# Substitutions in an antibody Fv directed at a bacterial helix-turn-helix protein

The antibody Fv covered a compact surface on its target, a bacterial helix-turn-helix domain-containing protein: a short helix, its flanking loops, the beginning of the next helix and part of a strand. All structures and effects on binding described here were computed, not measured.

Target sequence: MTNSDDKGSDKPFLNTVEAAAWLRLTKNTLEKMRVNGRGPAYRKHGRYVRYHIEDLIEYSQANKRRSTSDAD

Starting Fv: VH: EVQLVESGGGLVQPGGSLRLSCVASGLTFDNALVSWVRQAPGKGLEWVSAIIDYEDTTYYSDSVKGRFTISRDSSMNTLYLQMDSLRVEDTAVYFCARGLDDDGISGLVFLASMDYWGQGTLVTVSS VL: QSVVTQPPSVSAAPGQKVTISCSGGSFDLGRSVISWYQQLPGTAPKLLIYDNNKRPSGIPDRFSGSKSGTSATLDITGLQTGDEADYYCGTWDLYYLRTVFGGGTKLTVL

Computed backbone of the complex, before any changes:
């Protein structure tokens, strides 16, 4: 079930640049993660990719326990 | 030679409207955050609005949200600011600014940096 | 109404060094990066420093930036009368998704 209007959250969706900024990554790194099936969960609005802040937080928590090398 | 040239400023009464334009030459707006920044006489820089067209994303300061609309025309390499319901406190020189190219830099650097600036266009709102 | 604070003015003699500070108070500069802009009298701002400490092409190395914790500084050495200008720090607010400028610092070269 894809739902870009998650009723449990009022937080804004982020574009790829904003999400990369939040994660301390380049936009290109985050795009590569998406292509490779890694990284935070995302949603599509037509051809645009959107990230929810809660999914970025969840990714950061899981990634914090494994490695910090993804900053490249 | 890179140039950003603003136009469309002038004298307008409170409640009036103006449309500012910024034409770029020597580079395009396509891969950058593009912004309007204003400066009231004798005051500091105040960010107004920005757009990342290829992300379908616009940004507005709280002071202009709902009254100003930022947009682009990529075929004309032009940035616009439609200003409606103008107030005396909107009196300022309005600068067009283009960020760094999205070329392997971090998202923070891309969003935080204004590389090229125009010379500004004066908007005076006075009764 | 800037949440990013700069001293309103600084001054020094030609050939001297000045340091201009930029601090966030409650705004967390530690999670963002800082740019510095020079605005000569009657002109548009010009980018001096980006990504805390990087210089665009054409900016001499007597301009340098640094960031430590929640504070950033712009250092200008070998001051020249042509350095008289207003200097602004700028950043991106990750939480409110907007650009924030400091209030500006007027540099006078005596």
């Amino acid at each position: 079930m894809t739902n870009s209007d998650d009723k449990g959250s009022d937080k804004p969706f982020l574009n790829t640049v904003e999400a990369a900024a939040w994660l301390r990554l380049t936009k290109n790194t985050l795009e590569k993660m998406r292509v490779n099936g890694r990284g935070p969960a995302y949603r599509k609005h037509g051809r645009y990719v959107r990230y929810h802040i809660e999914d970025l937080i969840e990714y950061s928590q899981a990634n914090k326990r494994r490695s910090t090398s993804d900053a490249d | 030679e890179v140039q950003l040239v603003e136009s469309g400023g002038g004298l307008v009464q409170p409640g009036g409207s103006l449309r500012l334009s910024c034409v770029a030459s020597g580079l395009t707006f396509d891969n950058a955050l593009v912004s309007w920044v204003r400066q009231a006489p004798g005051k500091g820089l105040e960010w107004v609005s920005a757009i990342i067209d290829y992300e379908d994303t616009t940004y507005y300061s709280d002071s202009v949200k709902g009254r100003f609309t930022i947009s682009r025309d990529s075929s004309m390499n032009t940035l616009y600011l439609q200003m409606d319901s103008l107030r005396v406190e909107d009196t300022a020189v309005y600068f067009c600014a283009r960020g760094l190219d999205d070329d392997g830099i971090s998202g923070l650097v891309f969003l935080a940096s204004m590389d090229y600036w125009g010379q500004g266009t004066l908007v005076t709102v006075s009764s | 109404q800037s949440v990013v604070t700069q001293p309103p003015s600084v001054s020094a003699a030609p050939g001297q060094k000045v340091t201009i500070s930029c601090s966030g108070g409650s705004f967390d500069l530690g999670r963002s990066v800082i740019s510095w802009y020079q605005q000569l009298p009657g002109t548009a701002p010009k980018l001096l420093i980006y990504d805390n400490n990087k210089r665009p092409s054409g900016i001499p190395d007597r301009f340098s930036g640094s960031k430590s914790g929640t504070s950033a500084t712009l250092d200008i050495t070998g001051l020249q009368t042509g350095d008289e200008a207003d200097y602004y720090c700028g950043t991106w607010d990750l939480y409110y998704l907007r650009t924030v400028f400091g209030g500006g610092t007027k540099l006078t070269v005596l």

Residues were numbered sequentially along each chain, not by an antibody convention. The target's short helix presented the nonpolar V17 and A21 beside the acidic E18, with the basic R24, K27 and R50 nearby. In the starting model, CDR-H3 lay over V17 and A21 and reached L25 and K27, while CDR-H2 engaged N15, E18, K27, Y48 and R50. The light chain met target L14, E18, A21 and R24. Each design was compared with the parent sequence, meaning the best obtained up to that point.

## 1. Heavy-chain D102→Y and S106→D

Heavy-chain D102→Y and S106→D together improved predicted binding. Position 102 gave up its salt bridge to target K27 but still rested against that lysine. Where serine 106 had only grazed the target, aspartate lay against R24 and L25 and paired with the arginine's charge.

The pose shifted: heavy-chain Y54 gained a hydrogen bond to target T16, and the light chain exchanged its hydrogen bonds with R24 for one from its R31 to the backbone of W22. Neither substitution could be credited alone, and both entered the parent sequence.

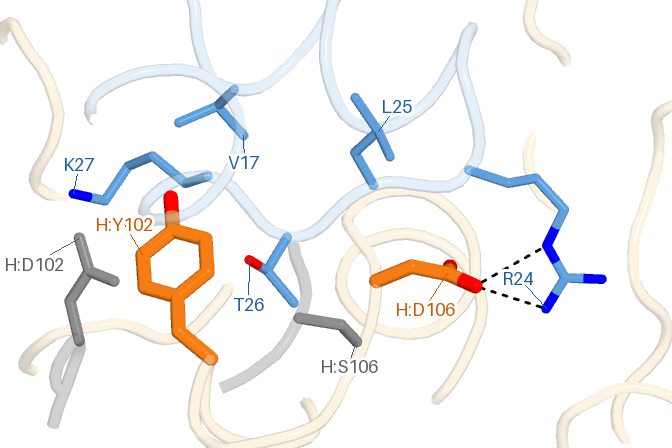
Heavy-chain D102→Y and S106→D near target R24, L25 and K27, with old side chains gray, new ones orange and target residues blue. Dashes in these pictures mark polar contacts in a single prediction; the text counts only contacts that most of the models share.

## 2. Heavy-chain I52→L and G107→I

The design carrying heavy-chain I52→L and G107→I ranked far lower. Leucine 52 still touched target V17. Isoleucine 107 kept the backbone hydrogen bond to L25 and added contacts with V17, A20, A21, T26 and K27. However, heavy-chain Y54 lost its bond to T16 and heavy-chain F110 left V17, suggesting that the added bulk displaced its neighbours.

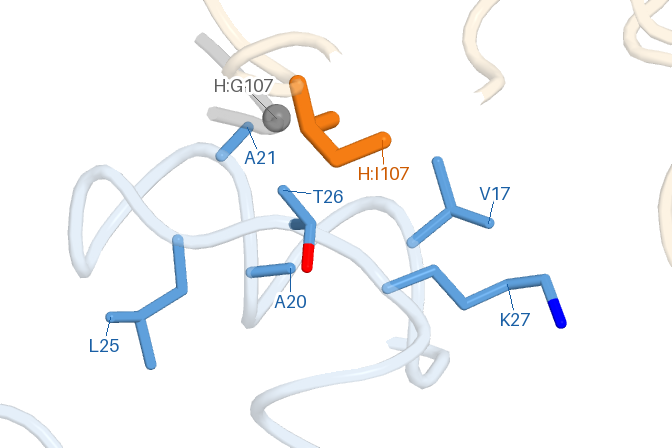
Heavy-chain G107→I among target V17, A20, A21 and L25.

## 3. Heavy-chain Y54→I, Y102→F and D106→Y with light-chain Y95→F

A large predicted loss followed heavy-chain Y54→I, Y102→F and D106→Y with light-chain Y95→F. The complex could not be modelled reliably. The side chains that had bonded to target T16 and R24, heavy-chain Y54 and D106, were both gone, a plausible but unproven cause.

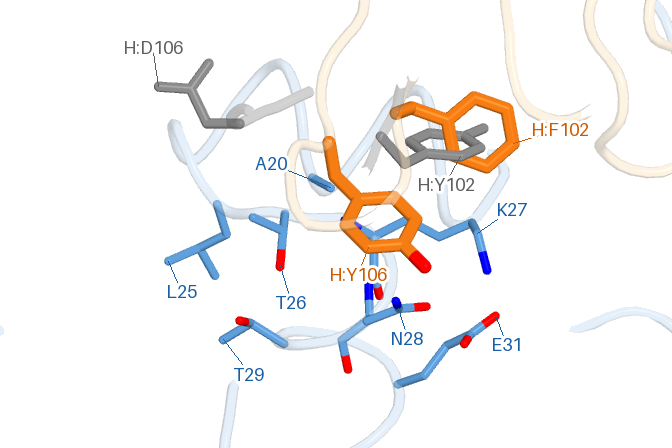
Heavy-chain D106→Y and Y102→F, laid onto the parent's pose near target L25, T26 and K27.

## 4. Heavy-chain Y102→E, D106→S and V109→I with light-chain Y95→M

Combining heavy-chain Y102→E, D106→S and V109→I with light-chain Y95→M sharply reduced predicted binding, and no dependable pose emerged. Positions 109 and 95 had made little or no contact, so removing the ring against target K27 and the charge facing R24 seemed the likelier explanation.

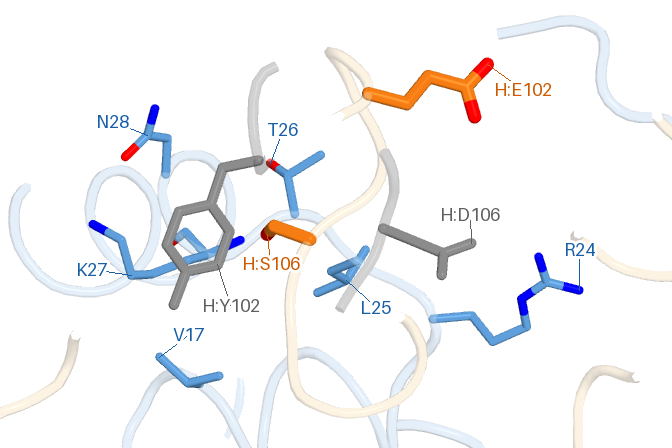
Heavy-chain D106→S and Y102→E, superposed on the parent's pose beside target R24 and K27.

## 5. Heavy-chain Y102→Q with light-chain L97→W

Heavy-chain Y102→Q with light-chain L97→W came out far behind in the prediction. In the parent sequence, the tyrosine had rested on target K27 and the leucine on L14 and E18. The variant's placement was uncertain, so this design could not distinguish the loss of one ring from the addition of another.

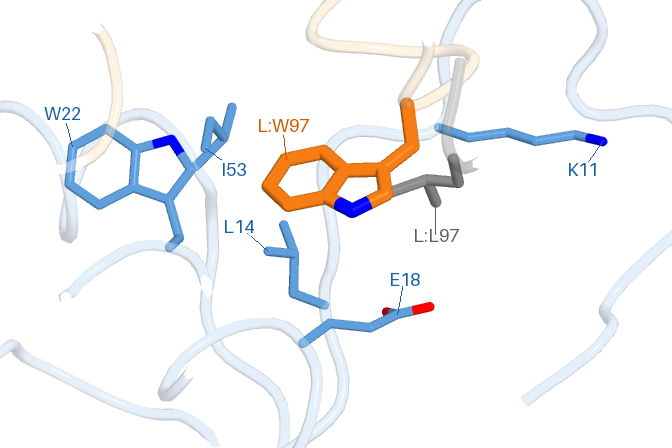
Light-chain L97→W near target L14, E18 and W22.

## 6. Light-chain R31→H

The single substitution light-chain R31→H was expected to hurt binding severely. Arginine had lain against target W22 and donated a hydrogen bond to its backbone, whereas histidine made no persistent contact. The shorter, less flexible side chain probably could not span the gap.

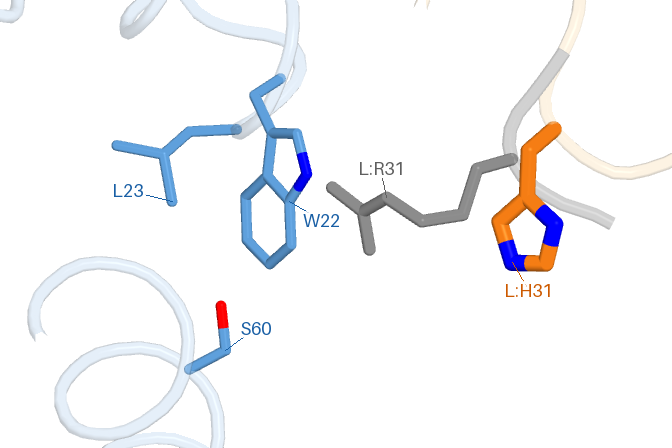
Light-chain R31→H beside target W22 and L23.

## 7. Heavy-chain Y54→D, Y102→D, I105→E and D106→S

With heavy-chain Y54→D, Y102→D, I105→E and D106→S, the design ranked much lower. In a shifted pose, aspartate 54 formed a salt bridge with target K27 but lost the tyrosine's contacts with N15 and T16. Aspartate 102 scarcely reached K27, and position 105 stayed peripheral. The salt bridge to R24 and the backbone bond to L25 disappeared, although heavy-chain G104 gained a bond to T26. The new polar contacts apparently did not repay those lost.

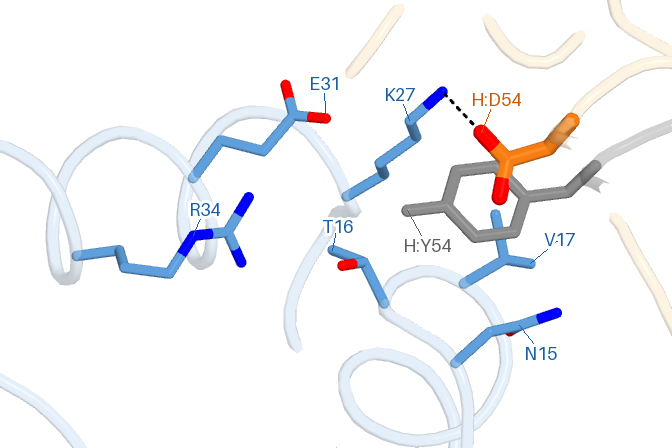
Heavy-chain Y54→D with target N15, T16, V17 and K27.

## 8. Heavy-chain Y102→Q

On its own, heavy-chain Y102→Q produced a large predicted loss and left no trustworthy model of the complex. Glutamine presumably could not replace the flat surface that tyrosine offered to the long side chain of target K27. This substitution would have sufficed to explain design 5, leaving the tryptophan's effect there unknown.

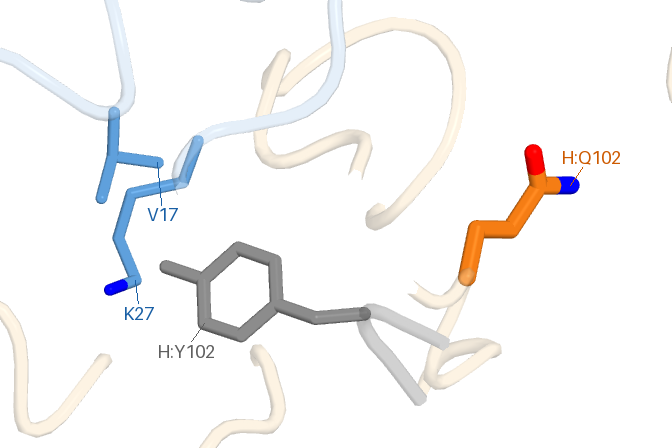
Heavy-chain Y102→Q, laid onto the parent's pose near target V17 and K27.

## 9. Heavy-chain Y102→F

Predicted binding was essentially unchanged by heavy-chain Y102→F. Phenylalanine lay against target K27 as tyrosine had. Set beside the glutamine result, this implied that the ring mattered and its hydroxyl was dispensable. The parent sequence kept tyrosine.

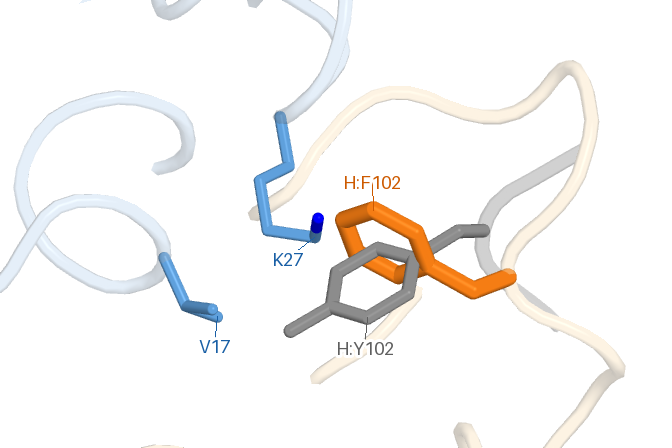
Heavy-chain Y102→F beside target V17 and K27.

## 10. Heavy-chain I105→Y and L111→R

Heavy-chain I105→Y and L111→R put the design far behind in the prediction. Position 105 still only brushed target T26, while arginine 111 lost the leucine's faint contact with V17 and A21. The pose moved, separating heavy-chain Y102 from K27 and heavy-chain D106 from R24. A charge beside the helix's nonpolar face may have driven the movement, though it was not tested alone.

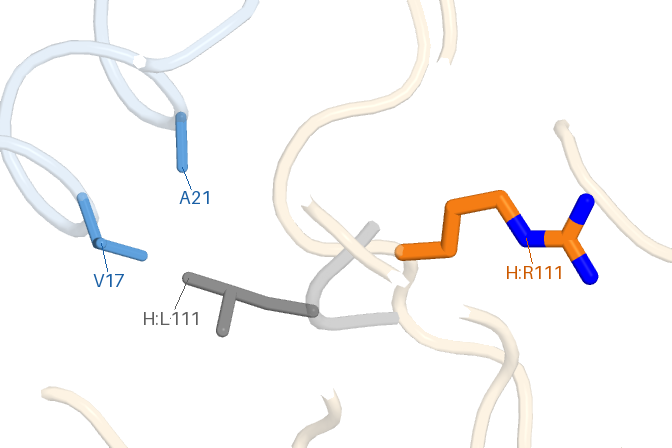
Heavy-chain L111→R near target V17 and A21.

## 11. Heavy-chain G107→A

Heavy-chain G107→A gave a predicted gain and was carried into the parent sequence. Alanine preserved the backbone hydrogen bond to target L25, and its methyl group settled against V17, A20 and A21. The site seemed to have room for a methyl group but perhaps not for the isoleucine of design 2, although that design had also altered position 52.

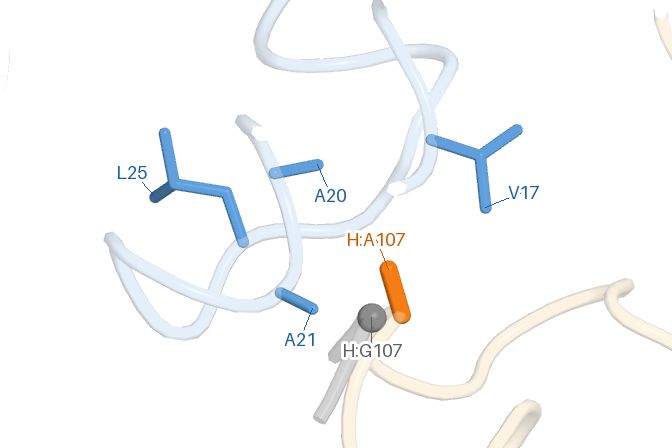
Heavy-chain G107→A among target V17, A20, A21 and L25.

## 12. Heavy-chain Y59→H

Predicted binding was reduced by heavy-chain Y59→H. Histidine still hydrogen-bonded to target E18 but no longer lay closely against it, and heavy-chain I52 picked up a contact with that glutamate. The larger tyrosine ring therefore appeared to contribute through shape as well as hydrogen bonding.

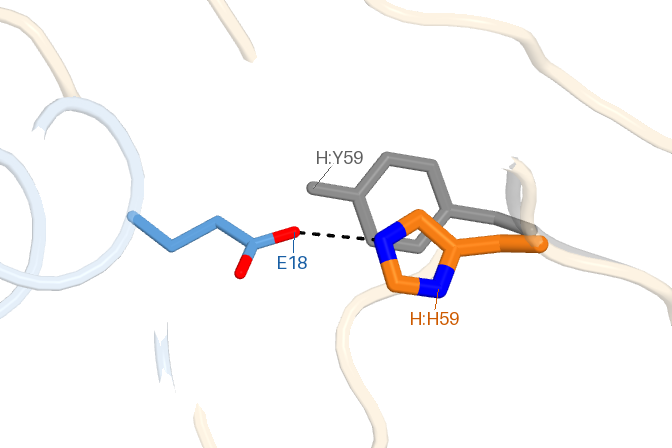
Heavy-chain Y59→H at target E18, with the parent laid onto the new pose.

## 13. Heavy-chain L108→F

The design with heavy-chain L108→F ranked about level with the parent sequence and was not adopted. Both side chains covered target A21 and R24, suggesting that this site accepted aliphatic and aromatic surfaces alike.

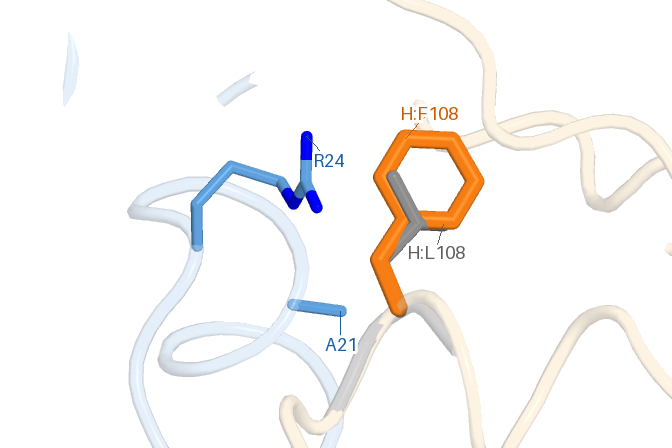
Heavy-chain L108→F beside target A21 and R24.

## 14. Heavy-chain I52→M, L108→F and F110→W with light-chain L97→K

Heavy-chain I52→M, L108→F and F110→W, combined with light-chain L97→K, came out ahead in the prediction, and all four entered the parent sequence. The heavy-chain positions kept their target partners: V17 for 52 and 110, A21 and R24 for 108. Lysine 97 gave up the leucine's contact with L14 but formed a salt bridge with E18 and a hydrogen bond to the backbone of F13.

Nearby, light-chain Y96 reached target K11, while light-chain R31 no longer lay against W22. The lysine's new bonds offered an attractive explanation, but no design isolated their contribution.

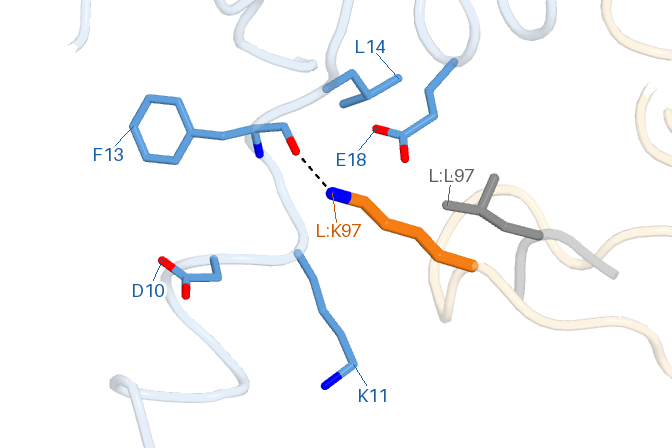
Light-chain L97→K with target K11, F13, L14 and E18.

## 15. Heavy-chain Y102→F and V109→D

Together, heavy-chain Y102→F and V109→D were expected to hurt binding greatly, and the Fv could not be placed with confidence. Because phenylalanine 102 had been tolerated in an earlier parent, suspicion fell on the aspartate. Valine 109 had only skimmed target R24, so its contacts did not explain the loss; a charge there may have disturbed the loop itself.

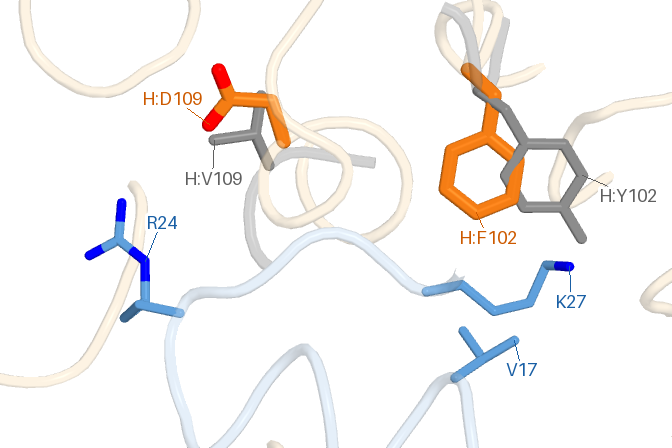
Heavy-chain Y102→F and V109→D, superposed on the parent's pose near target V17, R24 and K27.

## 16. Light-chain Y96→W

Light-chain Y96→W left predicted binding about the same. Either ring rested on target K11, and the larger one found no additional partner. Tyrosine was retained.

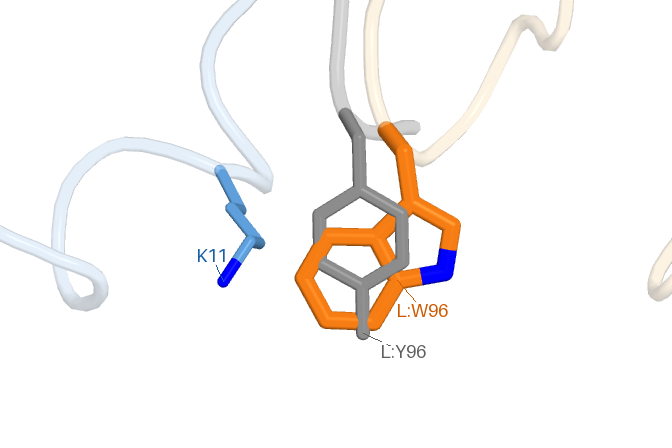
Light-chain Y96→W beside target K11.

## The final design and the target's preferences

Design 14 was the best overall, ranking far above the starting Fv with a confidently predicted interface. It carried heavy-chain I52→M, D102→Y, S106→D, G107→A, L108→F and F110→W, together with light-chain L97→K.

Final Fv: VH: EVQLVESGGGLVQPGGSLRLSCVASGLTFDNALVSWVRQAPGKGLEWVSAIMDYEDTTYYSDSVKGRFTISRDSSMNTLYLQMDSLRVEDTAVYFCARGLDYDGIDAFVWLASMDYWGQGTLVTVSS VL: QSVVTQPPSVSAAPGQKVTISCSGGSFDLGRSVISWYQQLPGTAPKLLIYDNNKRPSGIPDRFSGSKSGTSATLDITGLQTGDEADYYCGTWDLYYKRTVFGGGTKLTVL

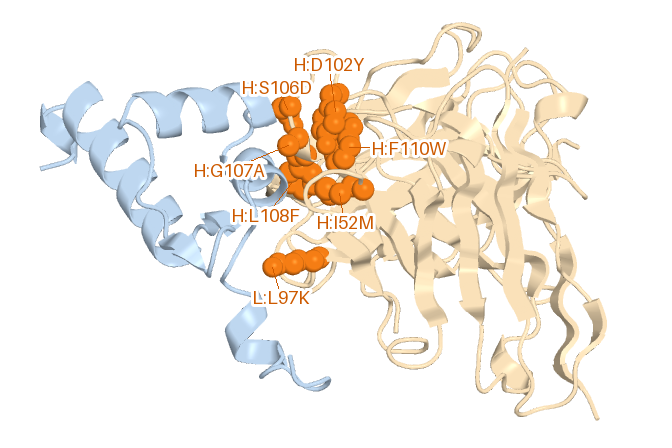
The final complex, with the target pale blue, the binder pale orange and side chains that differ from the start as orange spheres.

The predictions favored a nonpolar centre over target V17, A20 and A21. This comprised a small alanine at heavy-chain 107, its backbone bonded to target L25, and larger hydrophobic residues at heavy-chain 52, 108, 110 and 111. Around it they favored an aromatic ring at heavy-chain 102 against K27, and tyrosines at heavy-chain 54 and 59 facing T16 and E18.

At the rim, the preferred side chains were arginine at light-chain 31 for the backbone of target W22, aspartate at heavy-chain 106 for R24, and lysine at light-chain 97 for E18. The evidence for positions 52, 54, 97, 106, 110 and 111 came only from combined substitutions.

The predictions argued most directly against glutamine at heavy-chain 102 and histidine at heavy-chain 59 or light-chain 31. Less certainly, they disfavored bulk at heavy-chain 107 and charge at heavy-chain 109 or 111.